Interviewer: The target is a PAS domain-containing protein from Rhodospirillales.

Target sequence: MSTPFRRITDDSFLTLCSAKVRRAYDYWNAKRGTRLMPSRADIDPSEIRDLLPGIILIDVAQDPLRLTYRLVGTDEVEARGYDPTGKDVREHVFAVTPEEGFRTYRTVVEMRRPIYDQEEVLAPNPRLSEVGSLAMPLSSDGETVNMLFAFVDYRRNR

Starting minibinder: MTREELKEEIEKDMRDFYDEAIAEIENPSDEIIEEIIMSALQYAKFKYFKEHEENPGDFSEDEISEIINEAYEEFAEEVRRER

All structures and binding effects here are computed, not measured.

What does the binder change Gln42→Val do?

Designer: Gln42, in helix 2, rests against target Gly73. With valine, predicted affinity increases, and this variant becomes the incumbent. Valine keeps that contact while neighboring contacts shift; a compact, branched side chain may fit better against the glycine.

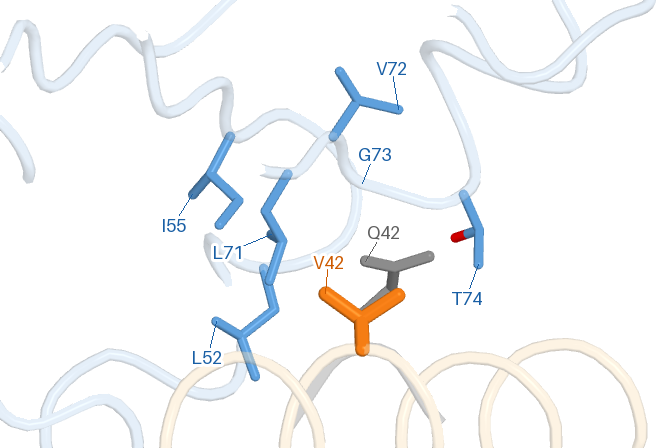
Gln42→Val near target Leu52 and Gly73, with the old side chain gray, the new one orange and target residues blue. Here and below, any dashes link polar atoms that lie close in one sampled model; the text counts only contacts that most of the models share.

Interviewer: What about Phe17→His/Lys45→Gly?

Designer: Phe17, in helix 1, touches target Arg49 and Leu52; Lys45, in helix 2, touches target Leu71. The predicted loss is large, and no reliable binding arrangement emerges. Lost packing or glycine's tendency to loosen helices could be responsible.

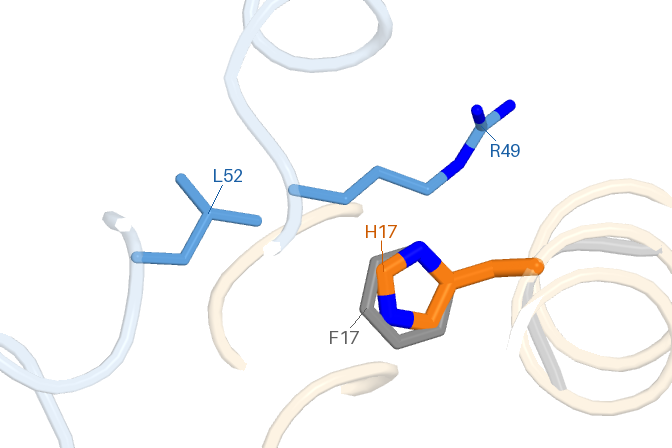
Phe17→His, overlaid on the earlier design's pose, near target Arg49 and Leu52.

Interviewer: And Phe17→Gln alone, at that same contact?

Designer: It underperforms in silico. Glutamine hydrogen-bonds to target Arg49 but loses Leu52, suggesting that a polar bond cannot replace the ring's packing.

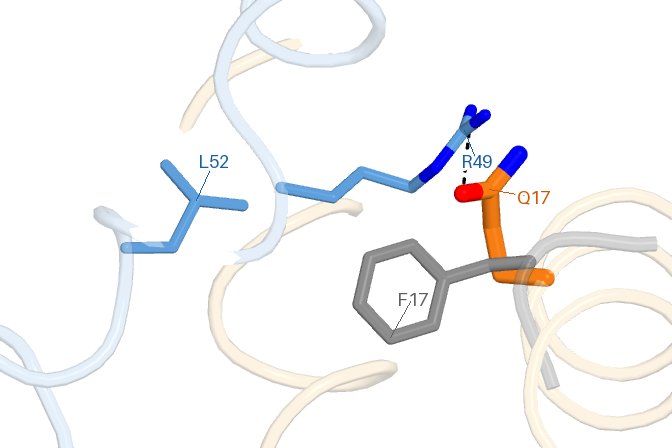
Phe17→Gln beside target Arg49 and Leu52.

Interviewer: How does Glu53→Ala fare?

Designer: Glu53, in helix 2, forms salt bridges with target Arg40 and Arg70. Predicted affinity decreases. Alanine makes no lasting contact, so losing both charge pairings is the likely cause.

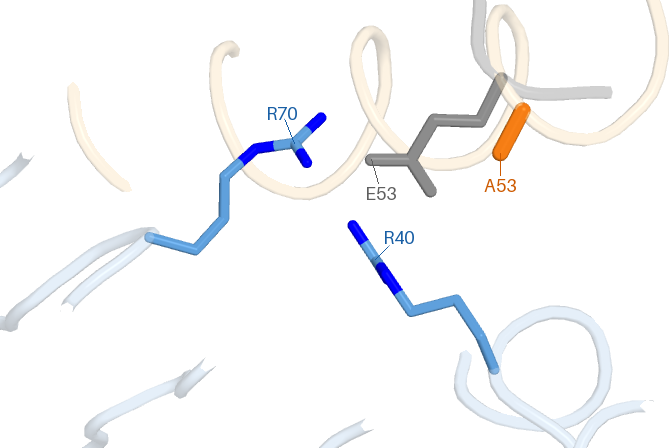
Glu53→Ala near target Arg40 and Arg70.

Interviewer: What happens with Val42→Gln/Lys47→Phe?

Designer: In helix 2, Val42 meets target Gly73, and Lys47 grazes target Pro45. The pair comes out behind in the prediction. Glutamine touches target Leu52 and Gly73, while phenylalanine only grazes Pro45. Undoing the earlier valine gain plausibly explains the result.

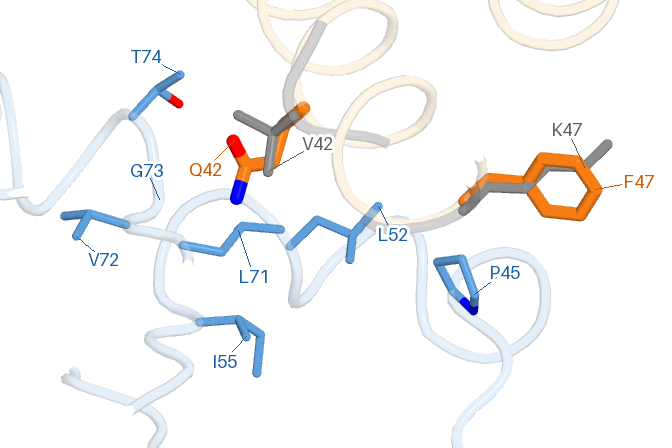
Val42→Gln/Lys47→Phe near target Pro45, Leu52 and Gly73.

Interviewer: And Glu20→Asp/Phe49→His?

Designer: Glu20, in helix 1, pairs with target Arg49; Phe49, in helix 2, lies against target Arg70. Predicted affinity is about the same, so the incumbent stays. Aspartate preserves the salt bridge, while histidine only brushes target Arg40 and Arg70, suggesting that close packing at binder position 49 is dispensable.

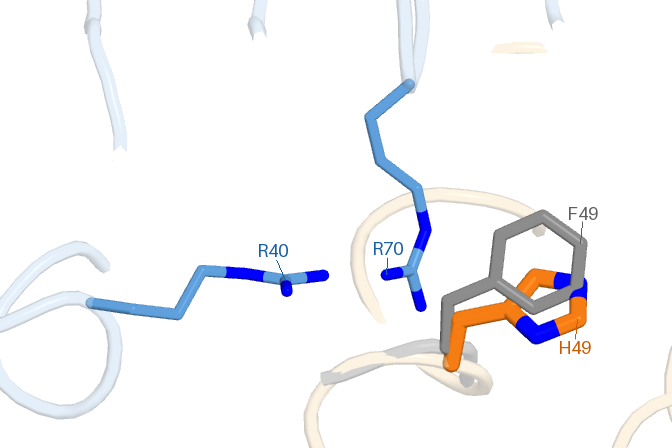
Phe49→His beside target Arg40 and Arg70.

Interviewer: What about Val42→Leu/Glu54→Tyr?

Designer: Val42 sits on target Gly73, and Glu54, further along helix 2, hardly reaches target Ala41. Predicted affinity decreases sharply. Yet leucine adds contacts with target Leu52 and Leu71, and tyrosine presses against target Ala41 and hydrogen-bonds to its backbone. These contacts don't explain the loss.

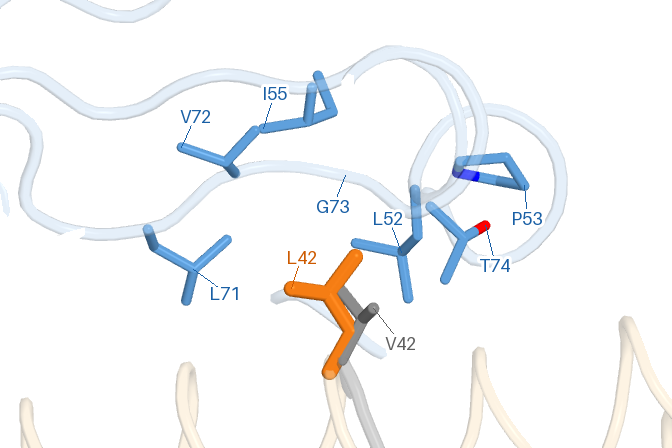
Val42→Leu among target Leu52, Leu71 and Gly73.

Interviewer: How does Val42→Ile/Phe49→Leu compare?

Designer: The old residues touch target Gly73 and Arg70, respectively. The pair is predicted to be harmless, but isn't carried forward. Isoleucine reaches target Gly73 and Thr74, while leucine skims target Arg40 and Arg70. Isoleucine, like valine, branches close to the backbone, a shape that may suit position 42.

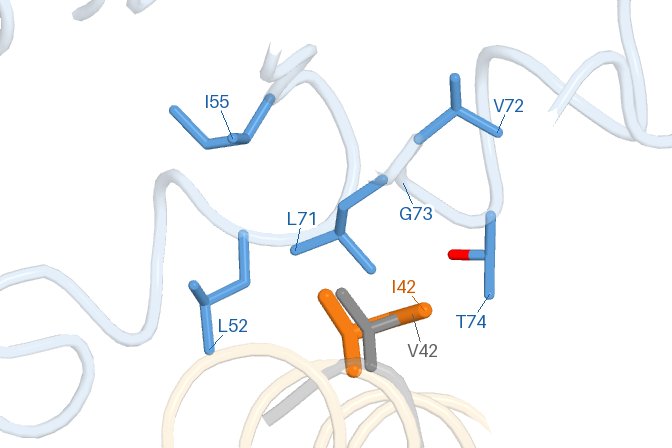
Val42→Ile near target Gly73 and Thr74.

Interviewer: What does Lys45→Tyr/Phe46→Met do?

Designer: Lys45 touches target Leu71, and neighboring Phe46 nestles among target Arg40, Ile43, Pro45, Ile55 and Leu57. The variant comes out far behind in the prediction and cannot be placed on the target with confidence. Flexible methionine may fill that largely hydrophobic patch poorly, though tyrosine's bulk could also interfere.

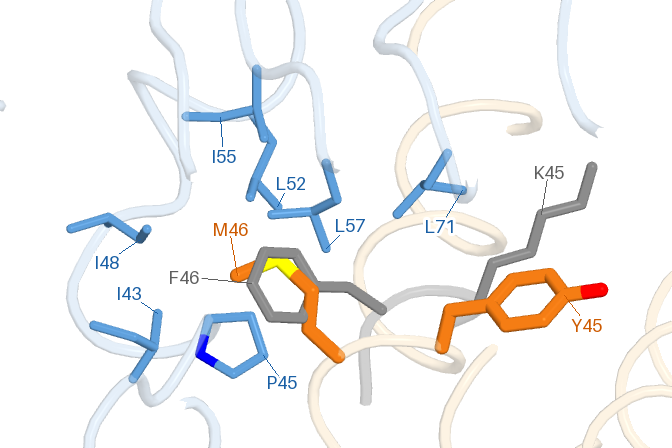
Lys45→Tyr/Phe46→Met with target Ile43, Pro45, Leu57 and Leu71.

Interviewer: And Ser39→Leu/Tyr43→Arg?

Designer: In helix 2, Ser39 lightly touches target Pro53 and Thr74, while Tyr43 covers target Pro45, Ser46 and Leu52. This is predicted to be very harmful, leaving the binder's placement uncertain. Trading an aromatic ring for a charge may spoil the packing, but leucine's effect cannot be separated out.

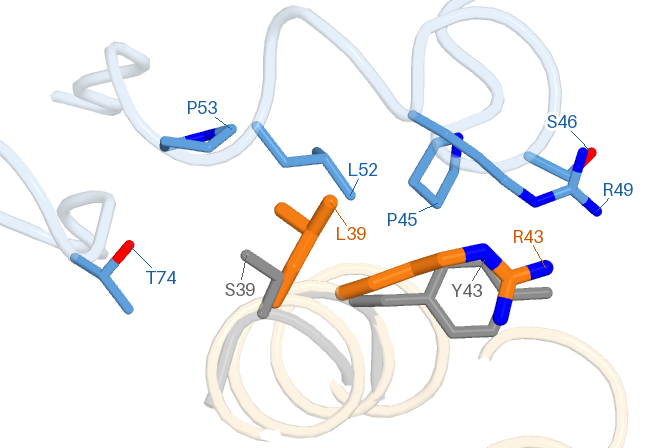
Ser39→Leu/Tyr43→Arg, overlaid on the earlier design's pose, near target Pro45, Leu52, Pro53 and Thr74.

Interviewer: What about Met38→Lys/Ser39→Asp?

Designer: Both helix 2 residues graze target Thr74, and Ser39 also grazes target Pro53. The variant outperforms in silico and becomes the incumbent. Aspartate settles against Pro53 and hydrogen-bonds to Thr74, while lysine remains peripheral. A carboxylate is a good hydrogen-bond acceptor, so that bond may explain the gain, although neither change is tested alone.

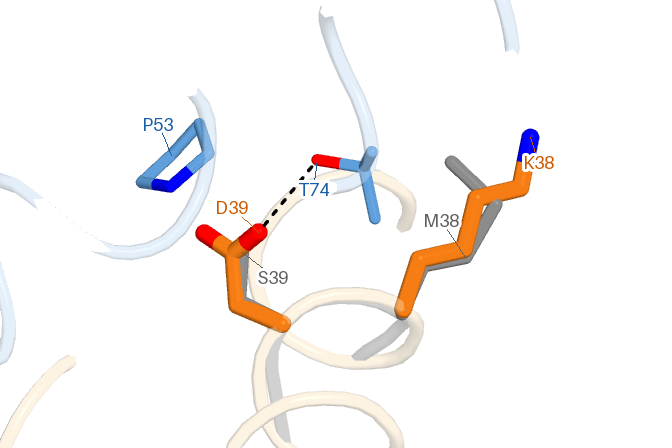
Met38→Lys/Ser39→Asp beside target Pro53 and Thr74.

Interviewer: How does Phe49→Tyr/Lys50→Glu fare?

Designer: Phe49 meets target Arg70; neighboring Lys50 lies against target Arg40 and Ala41, hydrogen-bonding to the latter's backbone. There is a predicted loss. Tyrosine keeps the Arg70 contact, and glutamate forms a salt bridge with Arg40 but loses Ala41. Binder Glu53 also loses its bridge to Arg40, so the two acids may compete for one partner.

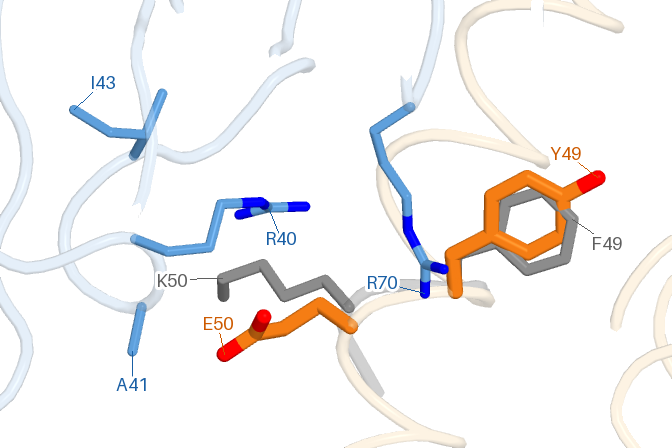
Phe49→Tyr/Lys50→Glu near target Arg40, Ala41 and Arg70.

Interviewer: And Glu20→Arg/Glu61→Asp?

Designer: Glu20 pairs with target Arg49, and Glu61, in helix 3, with target Arg70. Predicted affinity decreases. The new arginine puts positive charge against Arg49, while the shorter aspartate makes no stable contact. Either broken salt bridge could account for it.

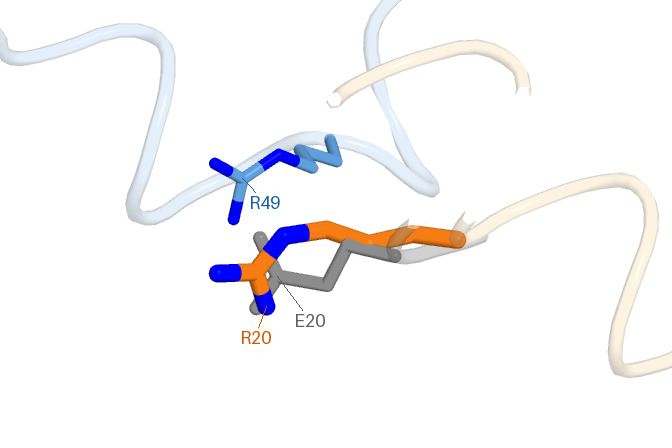
Glu20→Arg beside target Arg49.

Interviewer: What about Glu20→Asp alone, opposite target Arg49?

Designer: The prediction is essentially level, and the incumbent stays. The salt bridge survives, suggesting that charge matters more than length here.

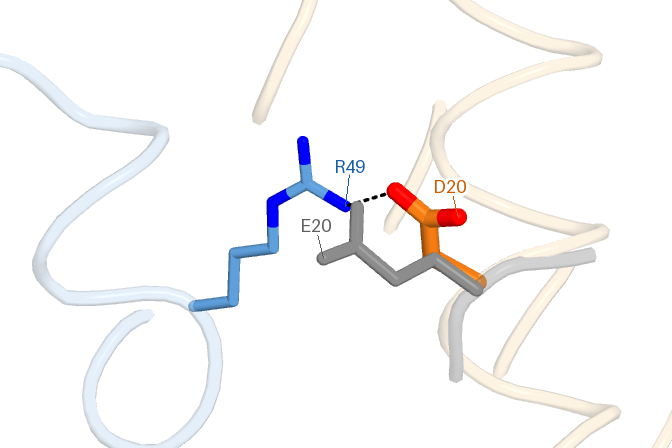
Glu20→Asp beside target Arg49.

Interviewer: What happens with Phe46→Met/Glu61→Trp?

Designer: In the incumbent, Phe46 contacts target Ile43, Pro45, Leu57 and Leu71, and Glu61 pairs with target Arg70. The variant underperforms badly in silico. Methionine stays in the patch, losing target Ile43 but gaining Ile55 and a backbone hydrogen bond with Arg40. Tryptophan leans on Arg70 without a salt bridge. The missing phenyl ring, the missing charge or both may be responsible.

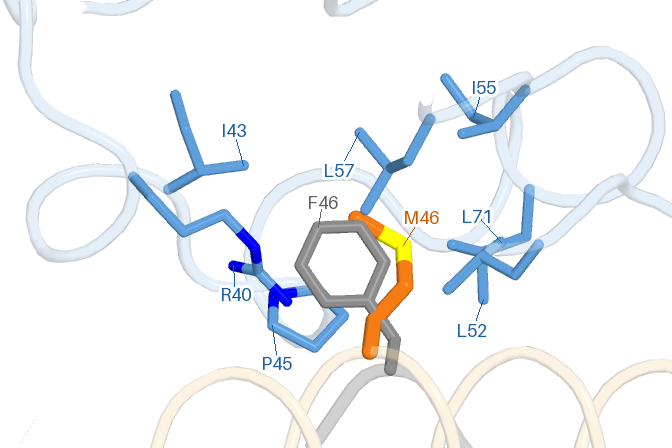
Phe46→Met among target Arg40, Pro45, Ile55, Leu57 and Leu71.

Interviewer: And Glu35→Arg/Ser65→Lys?

Designer: Glu35, in helix 2, forms a salt bridge with target Arg156; Ser65, in helix 3, has no consistent partner. The pair comes out ahead in the prediction and becomes the incumbent. Arginine lies against target Arg156, and lysine sits near target Arg70. Both bring like charges together, so the contacts offer no clear explanation.

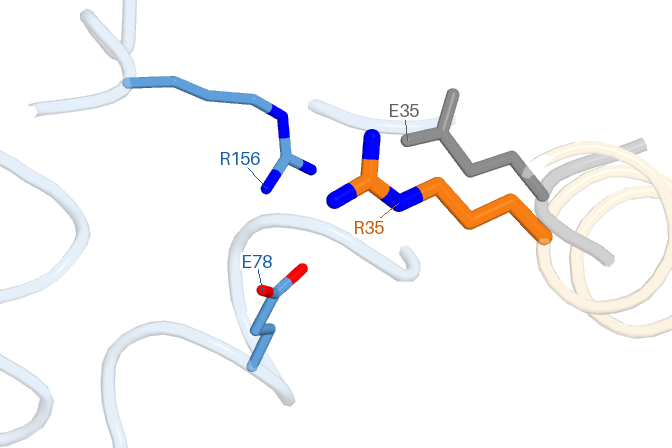
Glu35→Arg near target Glu78 and Arg156.

Interviewer: Which design is best overall?

Designer: The one carrying Glu35→Arg/Met38→Lys/Ser39→Asp/Gln42→Val/Ser65→Lys. It shows a large predicted gain over the start, with a confidently modelled interface.

Final sequence: MTREELKEEIEKDMRDFYDEAIAEIENPSDEIIERIIKDALVYAKFKYFKEHEENPGDFSEDEIKEIINEAYEEFAEEVRRER

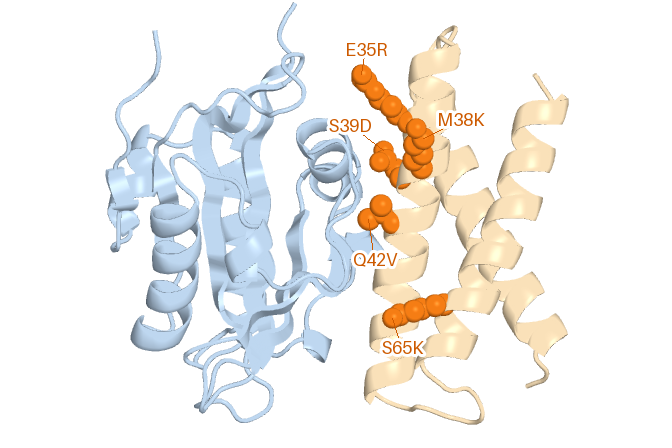
The final complex, with the target pale blue, the binder pale orange and side chains that differ from the start as orange spheres.

Interviewer: What does this target want from a binder?

Designer: The predictions favor an interface centered on helix 2, with aromatic Phe46 and Tyr43 against the hydrophobic surface around target Pro45, and Phe17 reaching from helix 1 to target Arg49 and Leu52. Of these rings, only Phe17 is changed alone. They also favor valine or perhaps isoleucine at binder position 42, Asp39 bonding to target Thr74, and Lys50 bonding to the backbone of target Ala41.

Around that core, binder acids meet target arginines: glutamate or aspartate at 20 for Arg49, Glu53 for Arg40 and Arg70, and probably Glu61 for Arg70. Binder position 49 appears tolerant, and positive residues at 35 and 65 are favored together, for unclear reasons.

The predictions argue against replacing the core rings or breaking the salt bridges at binder positions 20, 53 and 61. Both variants replacing binder Lys45, and the one combining Leu42 with Tyr54, also carry large predicted losses, though no single change can be blamed.